The target is a protein annotated as a flavin reductase, possibly just one domain of it, and the binder is a nanobody.

Target sequence: MTTHGPVLPMWSCGGCGGPWPCATRRHELRAEFAGTPVSLALYMGSYLVWAAEDLTWVPAGLLHRRFLGWVR

Starting nanobody: QVQLQESGGGLVQAGDSLRLSCTTSGSSFRRLDKGWFRQAPGEEREFGASIDIIGRTDYADSVKGRFTISRDNAKNTVYLQMNSLKAEDTAVYYCAAGIGGSSSDESYYDYWGQGTQVTVSS

Predicted complex (target, then binder):
């Protein structure tokens, strides 16, 4: 079974190798937070802050879109 | 480096309460989603309860209403309050932690304690 959790410090997806959260993890998280998009935004926003500490060369706007841009 | 240590297990009678603790060493406690899983003899490990980094909780149907998970970030500790214990709650209880692992799926938890035995006699 392949999980789609982050691999630190690069924050890549352990399952697919792309940037975390990947499309699969986004879908899973939407289901886990079904009906509570504000809670999902708080959850992902907390991880954005911590990911920014590791990914210091990535512009903040790109990280913001990556972590929060898909949360509706 | 994350290390988890459970405590508070023991032998109790049906109907009793028991509180398990899980202390996390290392500087990353606030970044960790936490869970409690349990394994009865001869059975697969099953989800009990979880609490994520924003304090949202989830419970297996079998323990809902009887167990309460909580976290104290100042003490780097997560708790499982177990009320109205039944013989079927007898198991080794494992504390688990993960990053981005807001889930009942144990494969999202990368760090595990050694387990603490809870035995409920009738």
């Amino acid at each position: 079974m392949t999980t789609h959790g982050p691999v630190l410090p690069m924050w890549s997806c352990g399952g697919c190798g792309g940037p975390w959260p990947c499309a699969t993890r986004r879908h899973e998280l939407r289901a886990e937070f079904a009906g509570t998009p504000v809670s999902l935004a708080l959850y992902m926003g907390s991880y954005l802050v911590w990911a920014a500490e590791d990914l210091t060369w990535v512009p903040a706007g790109l990280l913001h879109r990556r972590f929060l841009g898909w949360v509706r | 480096q994350v290390q988890l240590q459970e405590s508070g297990g023991g032998l109790v009678q049906a109907g009793d309460s028991l509180r398990l603790s899980c202390t996390t060493s290392g500087s990353s406690f606030r970044r960790l989603d936490k869970g409690w899983f349990r394994q009865a003899p001869g059975e697969e490990r099953e989800f009990g309860a979880s609490i994520d980094i924003i304090g949202r909780t989830d419970y297996a149907d079998s323990v809902k209403g009887r167990f309460t998970i909580s976290r104290d970030n100042a003490k780097n500790t997560v708790y499982l309050q177990m009320n109205s214990l039944k013989a079927e709650d007898t198991a080794v209880y494992y504390c688990a932690a993960g990053i981005g692992g807001s889930s009942s799926d144990e494969s999202y938890y990368d760090y595990w304690g050694q387990g603490t035995q809870v035995t409920v006699s009738s």

The target's site combines a helical surface bearing Tyr43, Tyr47 and Trp50 with an N-terminal loop, including Thr3, His4 and Gly5. Nanobody numbering is sequential. All structures here are computed, and every effect on binding is a judgment drawn from the modelled interface, not a measurement.

## Step 1: positions 99 and 108

Q: What happens with lysine in place of the binder's Ile99 and asparagine in place of Tyr108, both in CDR3?

A: The modelled interface deteriorates. Lys99 reaches the target's Trp50 but gives up Pro6 and Trp11. Tyr108 lies along the target's Thr3, His4, Gly5 and Arg25, hydrogen bonding to Glu28 and the His4 backbone, whereas Asn108 reaches only Thr3. Both substitutions sacrifice hydrophobic surface, a plausible cost.

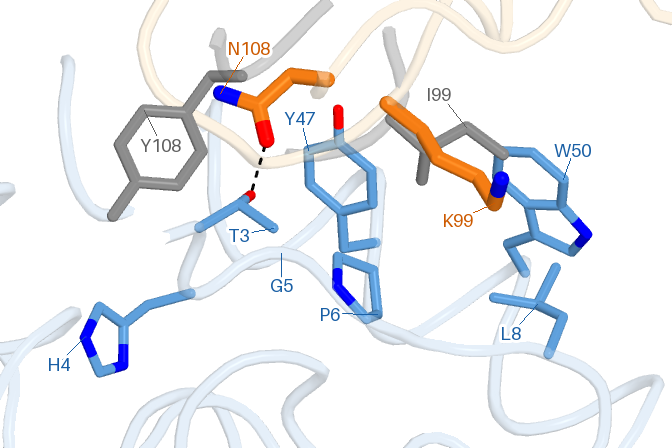
Lys99 and Asn108 near the target's His4, Leu8 and Tyr47, with old side chains gray, new ones orange and target residues blue. Dashes in these pictures mark polar contacts in a single prediction; the description keeps to bonds found in a majority of the models.

## Step 2: positions 54 and 100

Q: What about leucine in place of Ile54 in CDR2, with isoleucine in place of Gly100 in CDR3?

A: Predicted binding is far weaker, and the binder cannot be placed reliably. In the running best, Ile54 rests against the target's Ser39, Leu42 and Tyr43, while Gly100's backbone hydrogen bonds to Arg25 and Tyr47. A branched side chain may crowd that close approach.

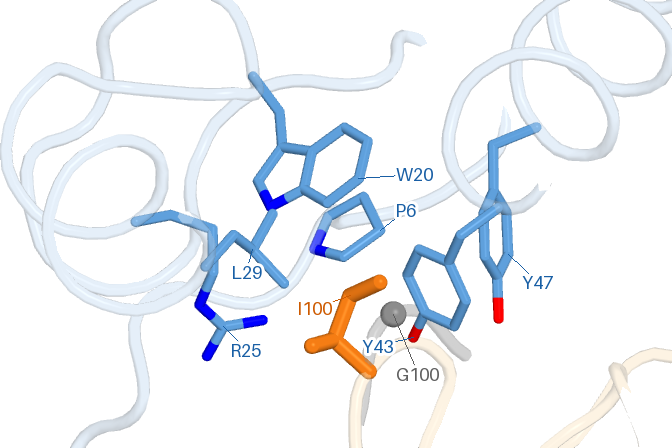
Isoleucine at 100, with the target's Trp20, Arg25 and Tyr47.

## Step 3: positions 103 and 108

Q: How does CDR3 take alanine in place of Ser103 and methionine in place of Tyr108?

A: The pair is predicted to impair binding. Position 103 loses only a faint touch on the target's Glu32, but Met108 keeps just Thr3 of tyrosine's partners. A flexible chain seems a poor replacement for a flat ring.

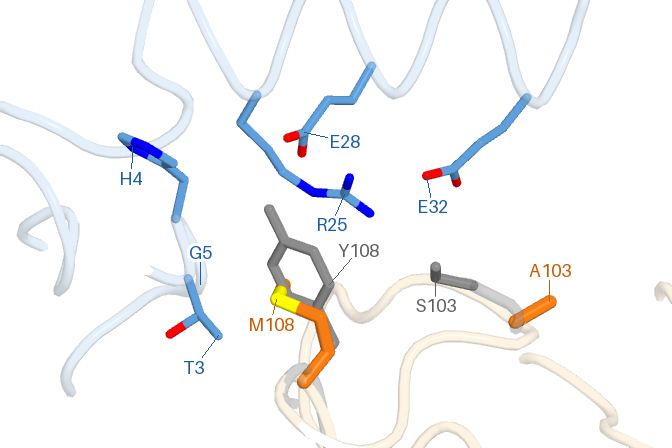
Met108 and Ala103, with the target's Thr3, Arg25 and Glu32.

## Step 4: positions 56 and 99

Q: Suppose we put leucine in place of Arg56 in CDR2 and leucine in place of Ile99?

A: The modelled interface deteriorates sharply, leaving no trustworthy arrangement. Arg56 normally lies against the target's Phe33 and hydrogen bonds to the Glu32 backbone, which leucine's side chain cannot do. Ile99's fit among the target's Pro6, Leu8, Trp11 and Tyr47 may also depend on its branching.

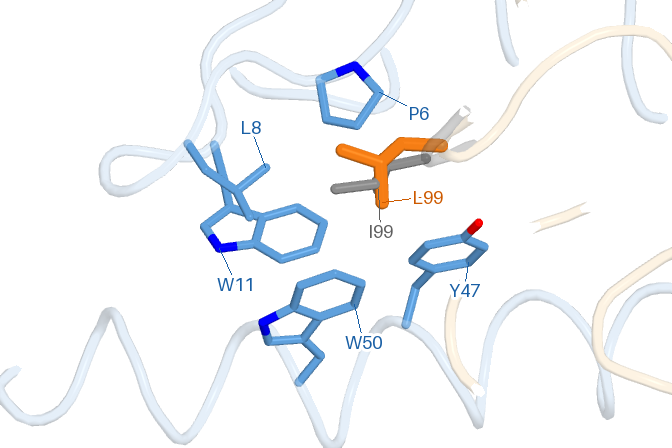
Leucine at 99, with the target's Pro6, Leu8, Trp11 and Tyr47.

## Step 5: positions 31 and 54

Q: What follows from tryptophan in place of Arg31 in CDR1 and serine in place of Ile54?

A: This variant is predicted to bind more weakly. Trp31 still meets the target's Trp50 but cannot form arginine's salt bridge with Glu53. The small, polar Ser54 keeps the target's Leu42 while losing Ser39 and Tyr43. Either loss could matter.

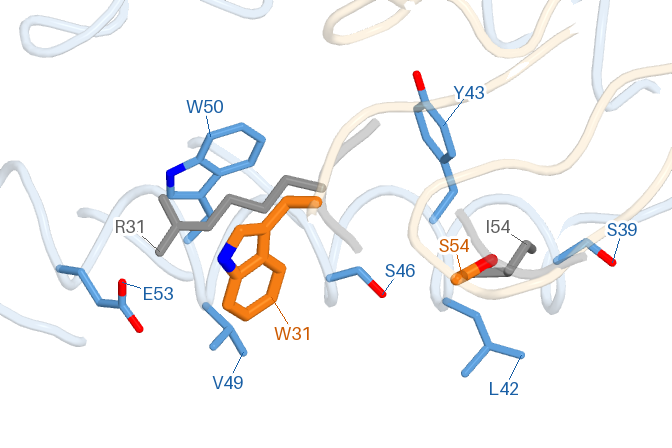
Trp31 and Ser54, with the target's Leu42, Trp50 and Glu53.

## Step 6: positions 32 and 108

Q: And glycine in place of Leu32 in CDR1, with tryptophan in place of Tyr108?

A: The modelled interface improves, making this the running best. Leu32 has no lasting target contact, and Gly32 only grazes the target's Tyr47 and Trp50. Trp108 covers the same patch as tyrosine without its hydrogen bonds, suggesting that a broad ring matters more, though glycine may contribute. The binder's Ile53 gains the target's Ser46 and Ile99 gains Trp50, while the binder's Asp33 loses Tyr43.

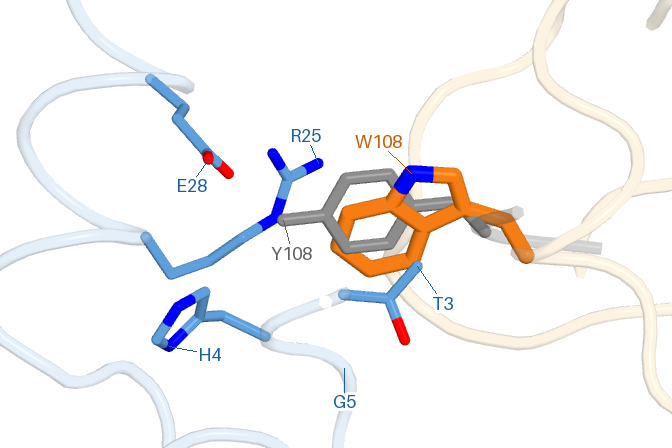
Tryptophan at 108, with the target's Thr3, His4, Gly5 and Arg25.

## Step 7: positions 31 and 108

Q: What comes of tyrosine in place of Arg31 and aspartate in place of Trp108?

A: Predicted binding suffers badly. Tyr31 abandons the target's Trp50 and Glu53, merely brushing Leu8. Asp108 is left skimming the target's Thr3; short and charged, it probably cannot cover what the ring does.

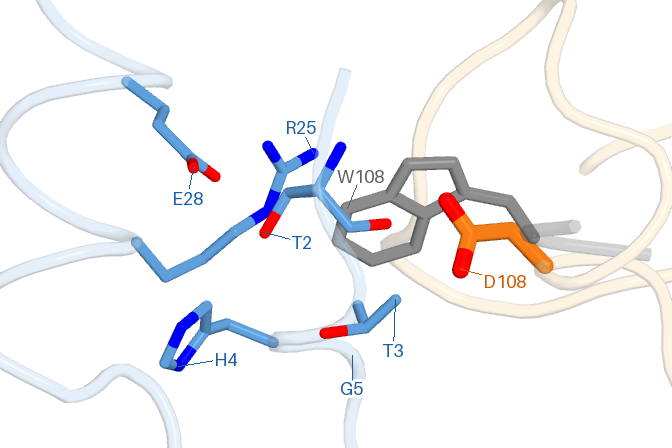
Aspartate at 108, with the target's Thr3, Arg25 and Glu28.

## Step 8: positions 33 and 105

Q: What do glutamate in place of Asp33 in CDR1 and asparagine in place of Asp105 in CDR3 do?

A: The design is predicted to bind more tightly and becomes the running best. Asp33 has only slight contact with the target's Tyr47, but Glu33, one methylene longer, hydrogen bonds to both Tyr43 and Tyr47. Position 105 grazes the target's Met1 either way, so glutamate's reach is the likelier explanation.

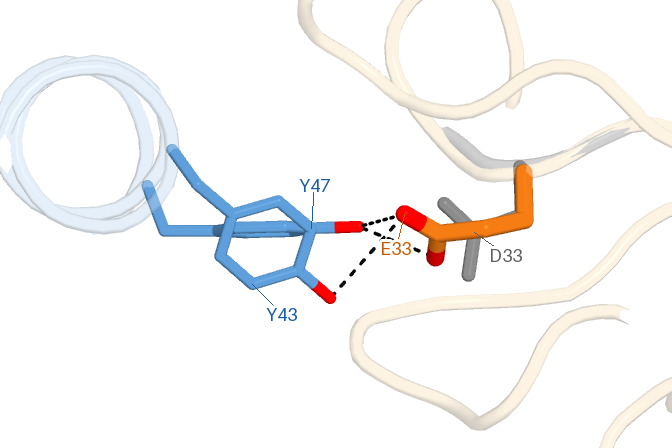
Glutamate at 33, with the target's Tyr43 and Tyr47.

## Step 9: positions 31 and 100

Q: How does the binder fare with tyrosine in place of Arg31 and tyrosine in place of Gly100?

A: The modelled interface deteriorates greatly. Position 31 loses the target's Trp50 and Glu53. Tyr100 settles on the target's Thr3, His4, Gly5 and Arg25 and hydrogen bonds to Glu28, but the binder's Trp108 loses Thr3 and His4. The rings appear to compete.

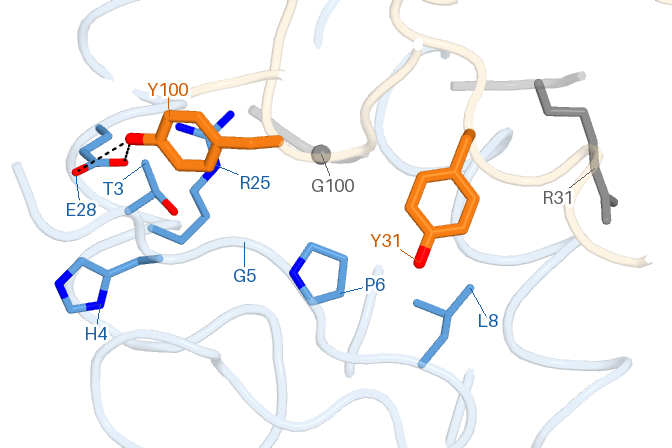
Tyr100 and Tyr31, with the target's His4, Leu8, Arg25 and Glu28.

## Step 10: positions 28 and 54

Q: What if we use arginine in place of Ser28 in CDR1 and aspartate in place of Ile54?

A: Binding is predicted to be much weaker, with no dependable placement. Ser28 only skims the target's Trp50, whereas Ile54 sits against Leu42 and Tyr43. A charge on that hydrophobic surface is a plausible culprit.

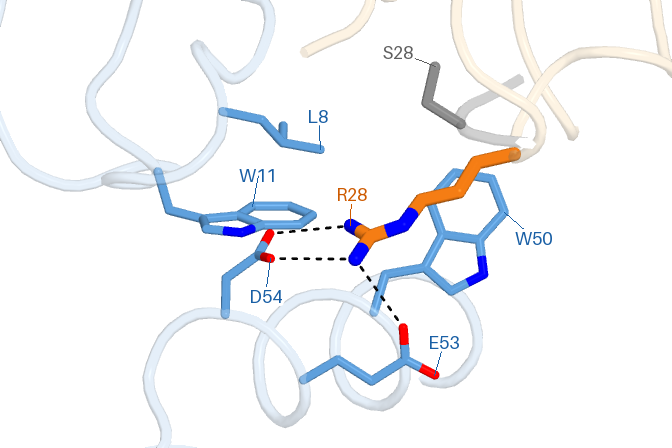
Arginine at 28, with the target's Trp50, Glu53 and Asp54.

## Step 11: positions 33 and 100

Q: What is the effect of aspartate in place of Glu33 and valine in place of Gly100?

A: Together they are predicted to impair binding. The shorter Asp33 loses the hydrogen bonds to the target's Tyr43 and Tyr47. Val100 nestles against the target's Pro6, Trp20 and Tyr47, but without glycine's backbone hydrogen bonds. The added packing apparently falls short of compensating.

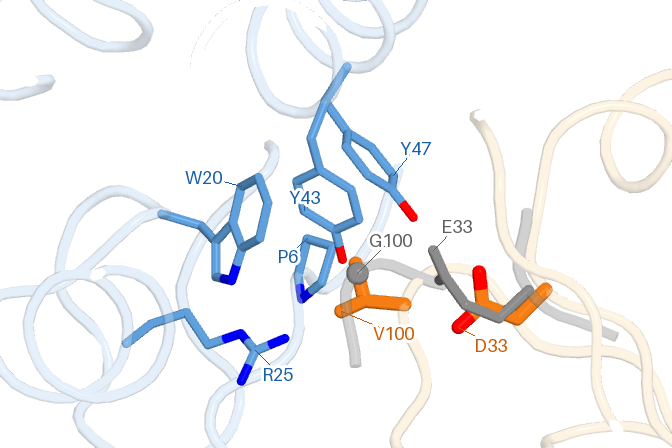
Val100 and Asp33, with the target's Pro6, Trp20, Tyr43 and Tyr47.

## Step 12: positions 33 and 101

Q: Now consider threonine in place of Glu33 and tryptophan in place of Gly101 in CDR3: what results?

A: The modelled interface deteriorates severely, and the binder's position is uncertain. Threonine is probably too short to bridge the target's tyrosines. Gly101 lies close to the target's Arg25 and Tyr43, where a bulky ring may not fit.

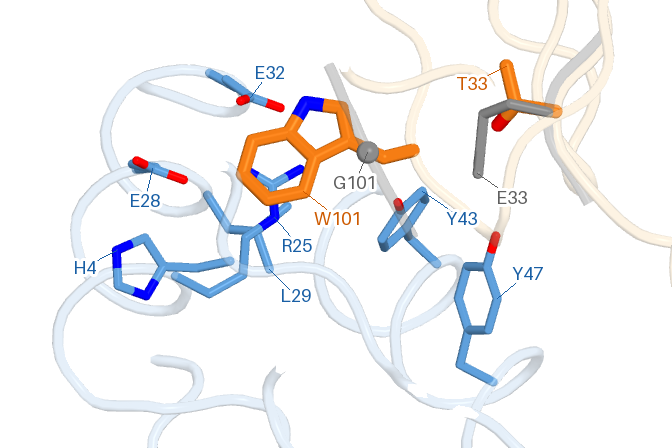
Trp101 and Thr33 laid onto the earlier design's pose, with the target's Arg25, Tyr43 and Tyr47.

## Step 13: positions 33 and 52

Q: What about serine in place of Glu33, with glutamine in place of Asp52 in CDR2?

A: Far weaker binding is predicted, and no convincing complex emerges. Glu33 and Asp52 both engage the target's Tyr43, so shortening one and lengthening the other may disturb that ring's surroundings.

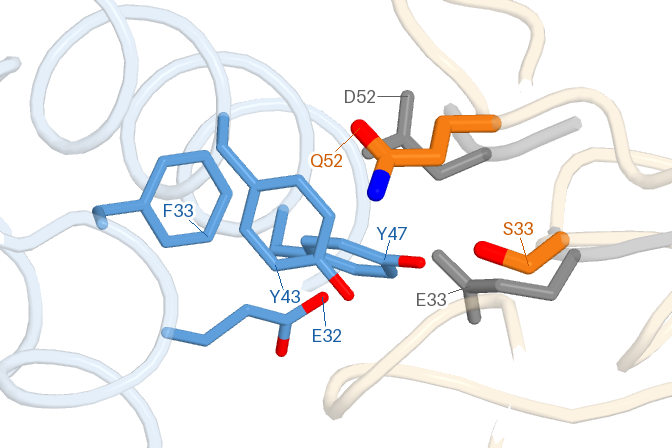
Ser33 and Gln52, with the target's Tyr43 and Tyr47.

## Step 14: positions 100 and 107

Q: How does CDR3 respond to arginine in place of Gly100 and glycine in place of Ser107?

A: Predicted binding drops steeply. Arg100 trades glycine's backbone hydrogen bonds for glancing contacts with the target's Thr3, Gly5 and Arg25, whose like charge may repel it. The binder's Glu33 also loses its tyrosine hydrogen bonds. Position 107 gives up only a faint touch on the target's Thr3.

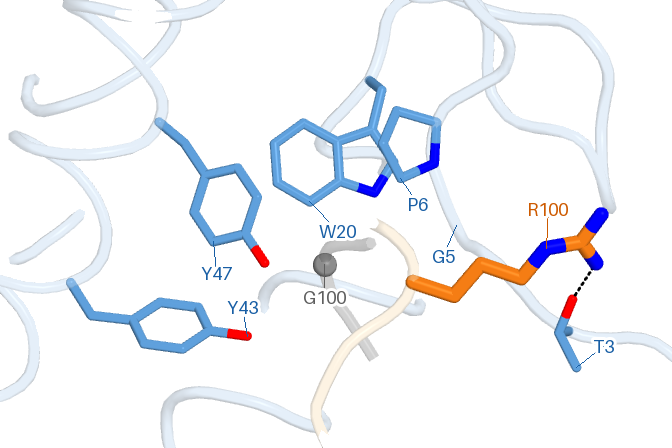
Arginine at 100, with the target's Thr3, Gly5, Tyr43 and Tyr47.

## Step 15: positions 56 and 105

Q: Where do tryptophan in place of Arg56 and leucine in place of Asn105 lead?

A: The modelled interface deteriorates drastically, with no reliable geometry. Arg56 rests on the target's Phe33, and Asn105 just brushes Met1. Those modest contacts do not explain so large an effect.

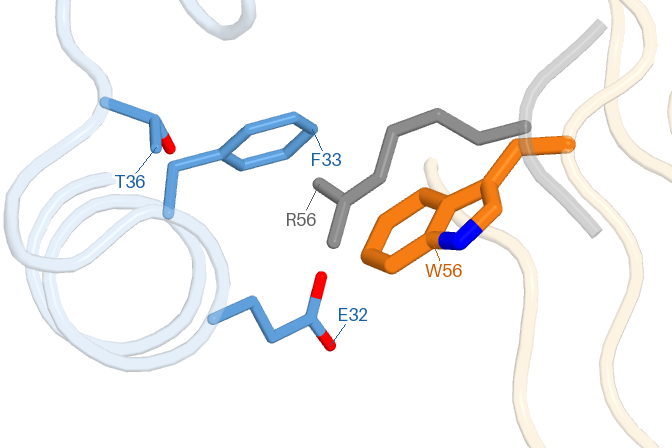
Tryptophan at 56, with the target's Glu32, Phe33 and Thr36.

## Step 16: positions 29 and 102

Q: What happens with arginine in place of Phe29 in CDR1 and proline in place of Ser102 in CDR3?

A: This pair is predicted to improve binding and gives a new running best. Phe29 has no persistent target contact, while Arg29 lightly touches Trp50. Ser102 by now only grazes the target's Arg25 and Glu32, but Pro102 sits against Glu32. Proline may also stiffen the loop, though neither substitution is tested alone.

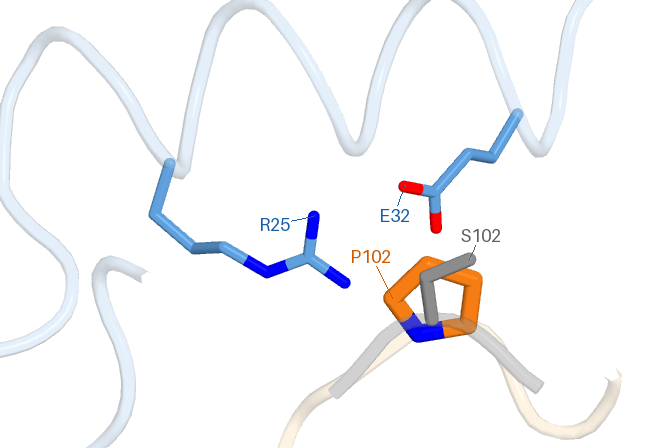
Proline at 102, with the target's Arg25 and Glu32.

## Step 17: positions 27 and 33

Q: What do we get from threonine in place of Ser27 in CDR1 and arginine in place of Glu33?

A: The variant is predicted to bind far more weakly. Position 27 loses a marginal contact with the target's Trp50. Arg33 leaves the target's Tyr43 and Tyr47 and only grazes Glu32, while the binder's Gly100 loses its backbone hydrogen bonds. Reversing the charge seems to unsettle the interface's center.

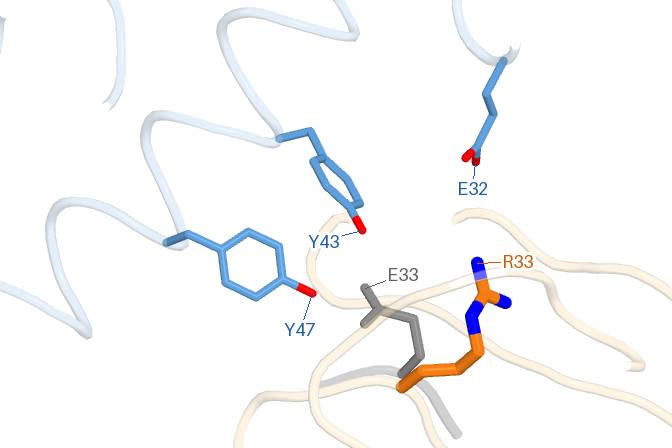
Arginine at 33, with the target's Glu32, Tyr43 and Tyr47.

## Step 18: positions 56 and 101

Q: And lysine in place of Arg56, with tyrosine in place of Gly101?

A: The modelled interface deteriorates by a wide margin. Lys56 all but loses the target's Phe33. Tyr101 spreads over the target's Thr3, His4, Gly5 and Arg25, hydrogen bonding to the His4 backbone, but the binder's Trp108 loses most of that patch. The new ring appears to displace the old.

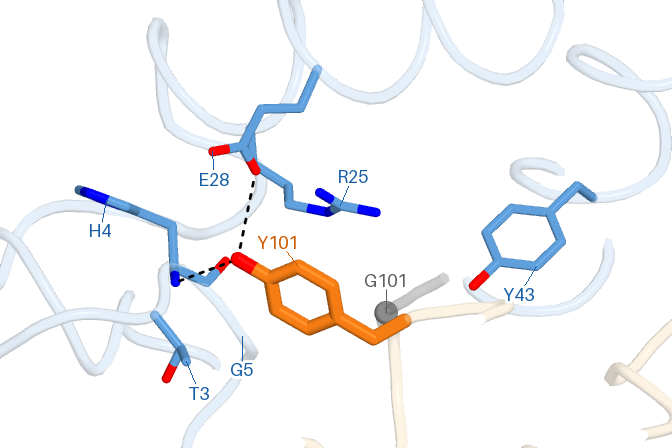
Tyrosine at 101, with the target's Thr3, His4, Gly5 and Arg25.

## What the target wants

The best design overall comes from step 16 and carries Arg29, Gly32, Glu33, Pro102, Asn105 and Trp108. Its interface is confidently modelled, and it is predicted to bind far more tightly than the starting nanobody.

Final nanobody: QVQLQESGGGLVQAGDSLRLSCTTSGSSRRRGEKGWFRQAPGEEREFGASIDIIGRTDYADSVKGRFTISRDNAKNTVYLQMNSLKAEDTAVYYCAAGIGGPSSNESWYDYWGQGTQVTVSS

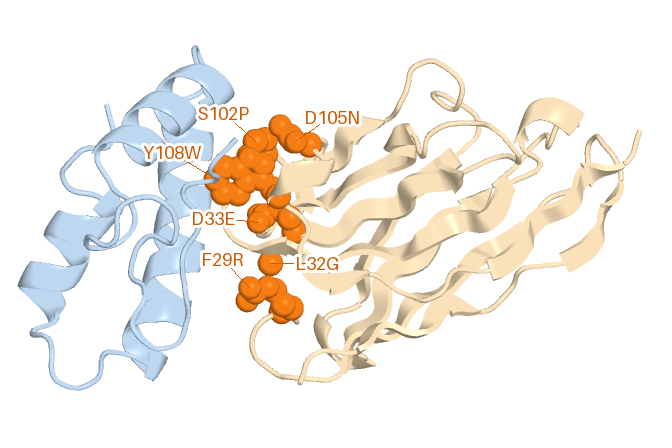
The final complex, with the target pale blue, the binder pale orange and side chains that differ from the start as orange spheres.

Because substitutions come in pairs, preferences at single positions are inferences. The predictions favor glutamate at binder position 33, long enough to hydrogen bond to the target's Tyr43 and Tyr47, with Asp52 also against Tyr43. They favor hydrophobic isoleucines at 53, 54 and 99, covering the target's tyrosines, Leu42, Trp50 and the Pro6 to Trp11 loop. Arginine suits position 31, beside the target's Trp50 and Glu53, and position 56, beside Phe33.

In CDR3, the predictions favor glycines at 100 and 101, proline at 102, and a broad aromatic at 108 over the target's N-terminal loop and Arg25. They disfavor a shorter or positive residue at 33, polar replacements for Ile54 or Ile99, losing the ring at 108, and bulk at 100 or 101, especially a second ring competing for the same patch.